Refining a minibinder against a YbjN domain-containing protein

The target is a YbjN domain-containing protein from Gimesia, possibly one domain of it: MNAMFSFTVKSDAYQSLKNKARLELYDSVDYAPAVISAVCRALYESGAFEFKLCFGDGEDILLPIDCELSIFLEQLPEVISASKNEHVRSFVIHFFEQGFNFDVLVQKKNGLYRVSFDMRDCDHSVHEGYDIEFSHFESMLQEIAQMFVEISLEVFPKLSENQALIQWRSEVGIQNGNSGE

The starting design is a helical minibinder of 75 residues: RRVTPRYVLIEAEEFAVERGLSESVFKEFIERFKEFLARFGIEVPGSRTRALNERLDEIAEEVSDFMEDFFDRFD

Folding the sequences together gives this model.
Amino acid sequence: MNAMFSFTVKSDAYQSLKNKARLELYDSVDYAPAVISAVCRALYESGAFEFKLCFGDGEDILLPIDCELSIFLEQLPEVISASKNEHVRSFVIHFFEQGFNFDVLVQKKNGLYRVSFDMRDCDHSVHEGYDIEFSHFESMLQEIAQMFVEISLEVFPKLSENQALIQWRSEVGIQNGNSGE
Amino acid sequence: RRVTPRYVLIEAEEFAVERGLSESVFKEFIERFKEFLARFGIEVPGSRTRALNERLDEIAEEVSDFMEDFFDRFD
Repeated sequence: MNAMFSFTVKSDAYQSLKNKARLELYDSVDYAPAVISAVCRALYESGAFEFKLCFGDGEDILLPIDCELSIFLEQLPEVISASKNEHVRSFVIHFFEQGFNFDVLVQKKNGLYRVSFDMRDCDHSVHEGYDIEFSHFESMLQEIAQMFVEISLEVFPKLSENQALIQWRSEVGIQNGNSGE
Repeated sequence: RRVTPRYVLIEAEEFAVERGLSESVFKEFIERFKEFLARFGIEVPGSRTRALNERLDEIAEEVSDFMEDFFDRFD
């Protein structure tokens, strides 16, 4: 089953980012959207990554790393919380920049997630949507978040001490190998 | 065009880099931005990107004034 969103590494060119001084402005910033955005802008400059929306019908669209990946990551705590809350029957993953203004609607039905698309100004094709298992949806979110964290800390090690990112990791459920072995 | 948290952060970062402003000035900017949002009844508890974007764009002129007020001292 293909994932709804896919974040992949295309090359190791991102290794050169270790010398970017601008991330130092964010060492003590206690605002996760700011830190995540700064990392995503740096990752975009490397050209080493791909982020895409998968419609499940063989058509995909590429999403900008410096904007749409950041927007996706910033809302993950809310998405995960809604997914886990049995009283929440539907939620939306929003994208709202010009050229990529769309929503992904997720509805809980009969043990599955029904995924549908409102592609307001970025894709004129009709996509019917599809069903995805709870575990596949959760695995997709965890894989993207974990890859982002691992790459971020590999390239910018001081972010391991950034309180906003630590809090964000806790909210999305990304643990550092279940510390307490 | 749209005034979003991302737009505000990028503009502030570019200004700080161009003027050689310190991390502590940039951290001060972030704290003042949170206070500004609170004055308009916008709370920023964690990652509420969509709602924040819609509210922030509604007060775009006030955001522009805030940015100018903070950074004019460093010209």

The site includes a target stretch from R22 to R41, rich in hydrophobic side chains, and a largely acidic region around D66, E74, E78, E97 and D103, with H94 and F96 nearby. All structures and binding outcomes here are computed predictions, and none has been measured. Each step changes one binder residue in the baseline, the best design so far.

What happens with E13M, in the binder's first helix? The design is predicted to bind worse, and the baseline stays. E13 packs against target Y26, hydrogen-bonds to it and forms a salt bridge with target R41. Methionine can replace neither polar bond, which may explain the result, although the variant has no reliable pose from which to read new contacts.

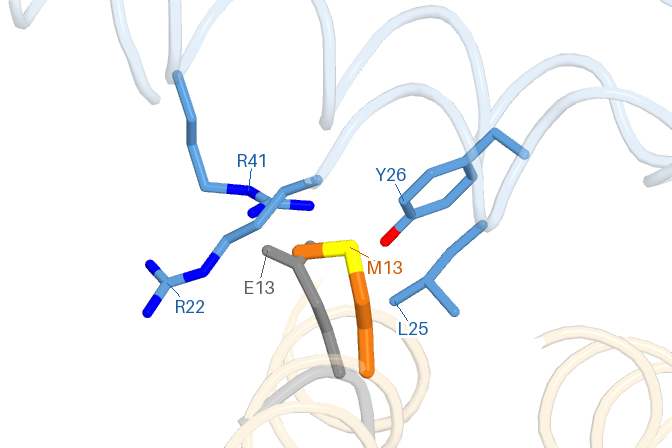
E13M laid onto the earlier pose near target R22, L25, Y26 and R41, with the old side chain gray, the new one orange and target residues blue. These views use one predicted model apiece and draw its polar contacts as dashes; a bond that most other predictions lack is treated as absent in the text.

How about I10Y, one turn earlier? Predicted binding is about the same, so isoleucine stays. Both side chains rest against target R41. A salt bridge appears between binder E14 and target R22, but brings no clear benefit.

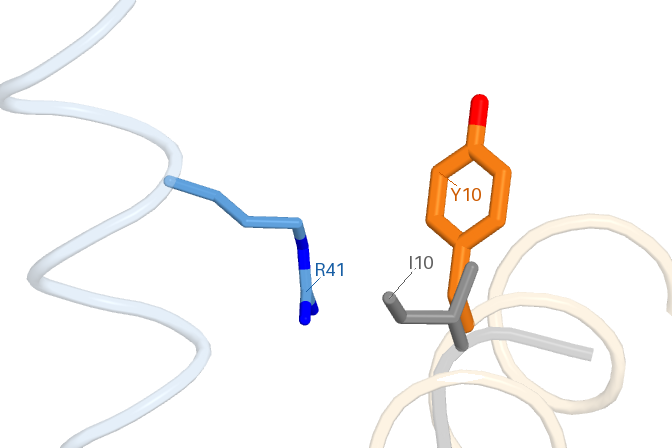
I10Y beside target R41.

What does V44L do, in the loop between the second and third helices? The modelled interface improves, and L44 enters the baseline. Both residues lie against target Y31, and the longer leucine may fit that ring better. Other contacts move too: binder T49 meets target E74, binder K34 leaves Y31, and binder R50 loses both its salt bridge to target D103 and its closeness to the like-charged R120. The gain may therefore not be purely local.

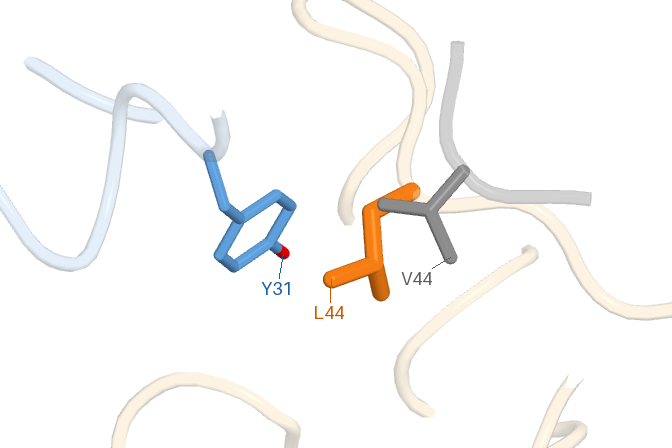
V44L beside target Y31, with the old binder laid onto the new pose.

And R50M, in the third helix? By the model, this design is less likely to bind, and arginine is kept. In this baseline R50 packs against target H94 and hydrogen-bonds to it, while its backbone bonds to target E78. Methionine touches H94 and F96 but makes neither bond, and binder I10 and T49 lose their contacts as well. Hydrophobic contact alone seems insufficient here.

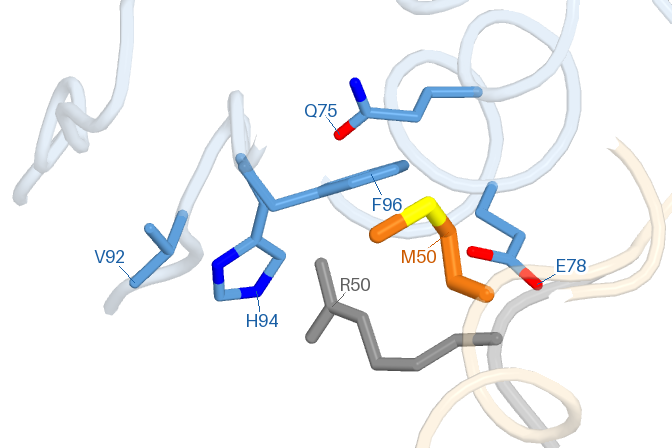
R50M among target Q75, E78, V92, H94 and F96.

What comes of I10Y now that L44 is present? It is predicted to bind better, and Y10 is carried forward. Tyrosine again takes isoleucine's place against target R41, while binder K27 gains a hydrogen bond to target S28 and binder T49 leaves target E74. An aromatic ring can pair well with arginine, but the same change was neutral before, so its value appears to depend on the surrounding design.

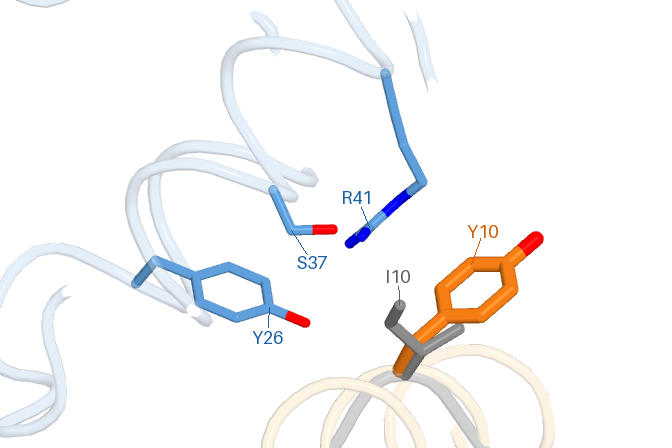
I10Y near target Y26, S37 and R41.

How does the loop take S47N? The modelled interface deteriorates, so serine remains. S47 only grazes target P77, E78 and E171, and asparagine is just as loosely placed near P33, E74, P77 and E171. The bond from binder K27 to target S28 disappears, but the local contacts offer little explanation.

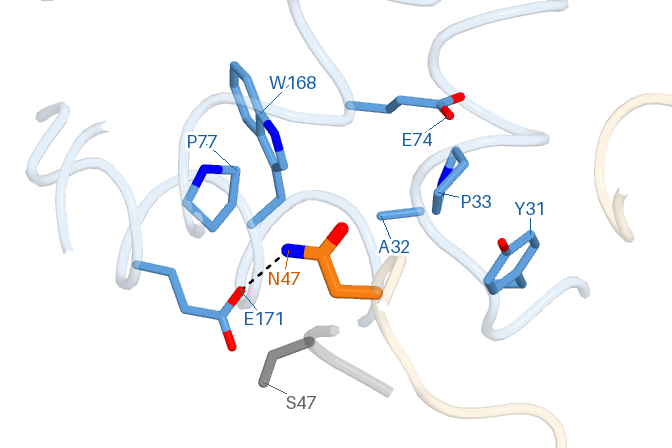
S47N near target P33, E74, P77 and E171.

What about P5F, early in the first helix? This design is more likely to bind, by the model, and becomes the baseline. Proline touches target Y31, whereas phenylalanine reaches both Y31 and A34, plausibly covering more hydrophobic surface. The pose also shifts. Binder R2 leaves target F96, and binder R6 trades packing on target P33 and S37 for packing on C67 and hydrogen bonds to S37 and the D66 backbone.

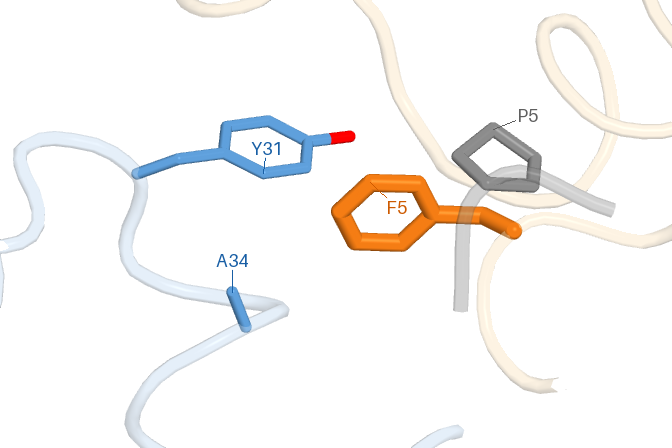
P5F beside target Y31 and A34, with the old binder laid onto the new pose.

Does S24E, in the second helix, make a difference? Predicted binding is worse, and the change is dropped. Neither residue keeps a steady contact with the target, so the interface contacts do not explain why.

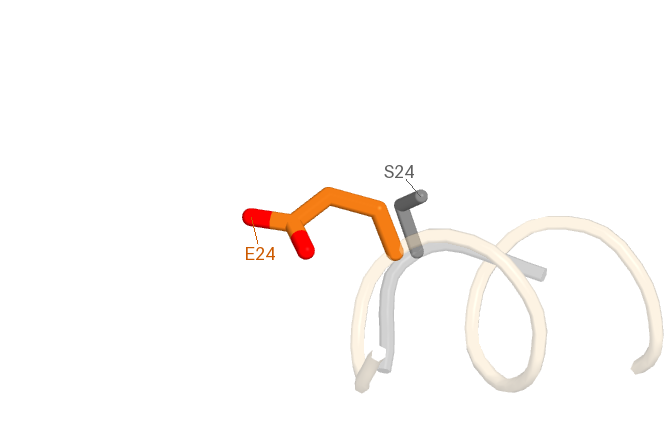
S24E, with no target residue near enough to be drawn.

What does S47R bring to the loop? The modelled interface improves, and R47 is adopted. In this baseline serine offers a backbone hydrogen bond to target Y31. Arginine instead lies along target E74, Q75 and E78 and forms a salt bridge with E78. Its reach and positive charge, both missing from asparagine, probably suit this acidic helix. Meanwhile binder F5 adds target P33, and binder R6 gives up its links to target S37, E97 and the D66 backbone for a salt bridge with D66 and contact with Q98.

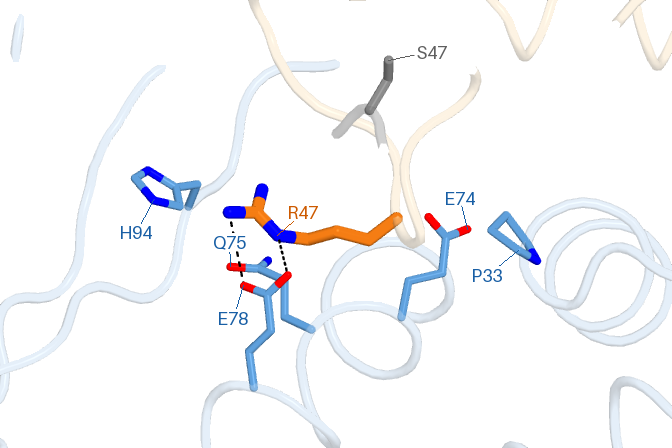
S47R near target E74, Q75 and E78, with the old binder laid onto the new pose.

What follows from P45S, in the same loop? The design is about as likely to bind as before, by the model, and proline stays. Both residues hydrogen-bond to target Y31 through their backbone, which probably explains why the side chain matters little.

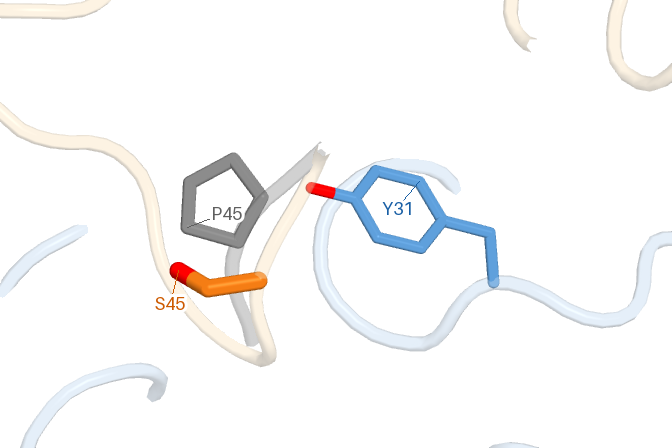
P45S beside target Y31.

How does R6Q fare in the first helix? It is predicted to bind far worse and is set aside. R6 forms a salt bridge with target D66 and packs against C67 and Q98, while the shorter, neutral glutamine merely brushes S37 and R41. Binder K27, K34 and P45 also lose contacts with target S28 or Y31, suggesting that this arginine helps seat the whole binder.

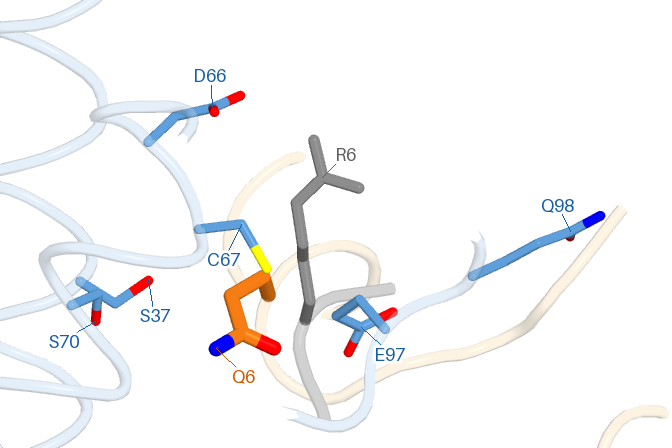
R6Q near target S37, D66, C67 and Q98.

What is the effect of E23H, in the second helix? The modelled interface is essentially as good as before, and glutamate stays. E23 touches target L25 and hydrogen-bonds to S28, but sits near the like-charged D27. Histidine keeps both contacts and packs against D27, while binder F26 loses target V29. Removing the apparent repulsion yields no net gain.

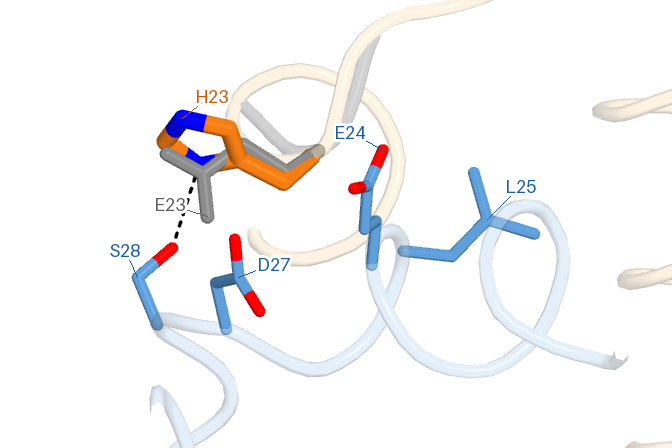
E23H among target E24, L25, D27 and S28.

Where does R50N lead? By the model, the design is far less likely to bind, so R50 remains. In this baseline arginine hydrogen-bonds to target H94, N101 and the backbones of F95 and F102. It also forms a salt bridge with D103 and packs against F96 and R120, despite the latter's like charge. Asparagine keeps only F96. Binder R6 moves from target D66 and Q98 to S70, I71 and E74, and binder K34 leaves target Y31. With methionine's result, this suggests that the position needs both length and charged hydrogen-bond donors.

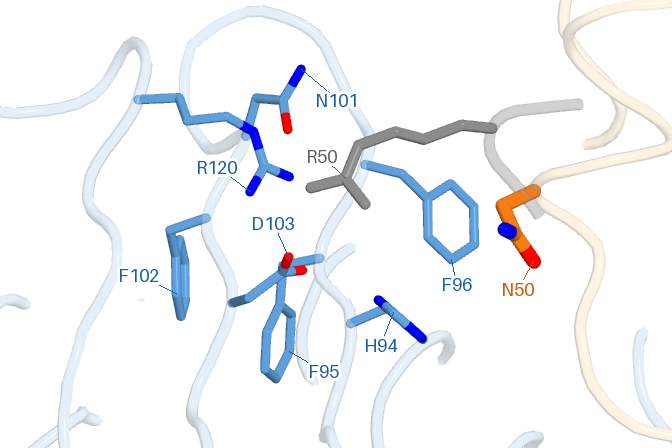
R50N near target H94, F96, N101, D103 and R120.

And what of E23L? The modelled interface deteriorates sharply, and the baseline stands. Leucine packs against target E24 and L25 but cannot make glutamate's hydrogen bond to S28. Binder E13 gains target L25, and binder F26 loses target V29. Histidine also gave up the charge and the V29 contact without harm, so the missing hydrogen bond is the likelier cause.

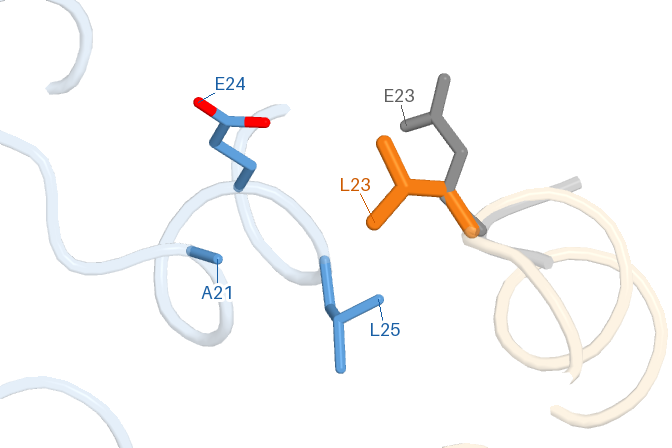
E23L near target A21, E24 and L25, with the old binder laid onto the new pose.

What happens with Y10M, in the first helix? Predicted binding hardly changes, and tyrosine is retained. Methionine also rests against target R41, though binder R6 loses target Q98. An aromatic ring thus seems unnecessary here, provided a sizeable side chain covers the arginine.

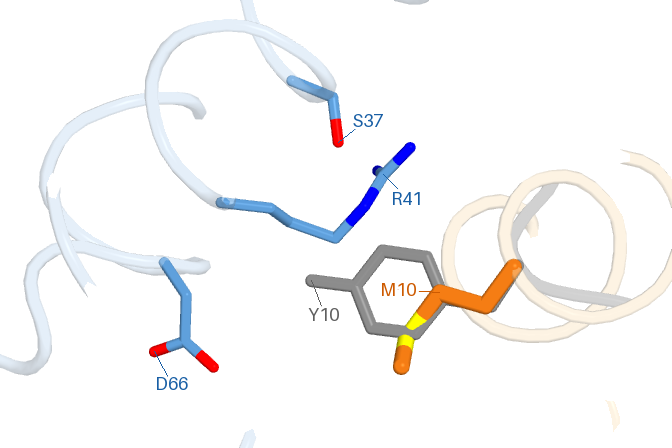
Y10M near target S37, R41 and D66.

The best design carries P5F/I10Y/V44L/S47R. It has a confidently modelled interface and is predicted to bind far better than the start: RRVTFRYVLYEAEEFAVERGLSESVFKEFIERFKEFLARFGIELPGRRTRALNERLDEIAEEVSDFMEDFFDRFD

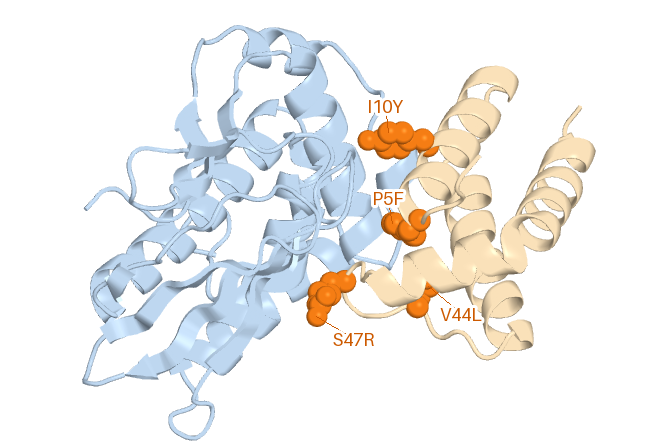
The final complex, with the target pale blue, the binder pale orange and the side chains that differ from the start as orange spheres.

So what does this target want? The predictions favor substantial hydrophobic side chains around target Y31, P33 and A34, supplied by binder F5 and L44, with tyrosine or methionine at binder position 10 against target R41. Binder L9, F26 and I30 extend this packing, though they were never varied. The predictions also favor arginine at binder positions 6, 47 and 50, facing target D66, E78 and D103 respectively, glutamate at 13 for target Y26 and R41, and a hydrogen-bonding residue at 23 for target S28. Binder position 45, which bonds through its backbone, accepts proline or serine.

The changes to avoid, by the model, are shorter or neutral replacements for those arginines, hydrophobic residues in place of the polar bonds at 13 and 23, and glutamate at 24, even though that position has no steady contact with the target.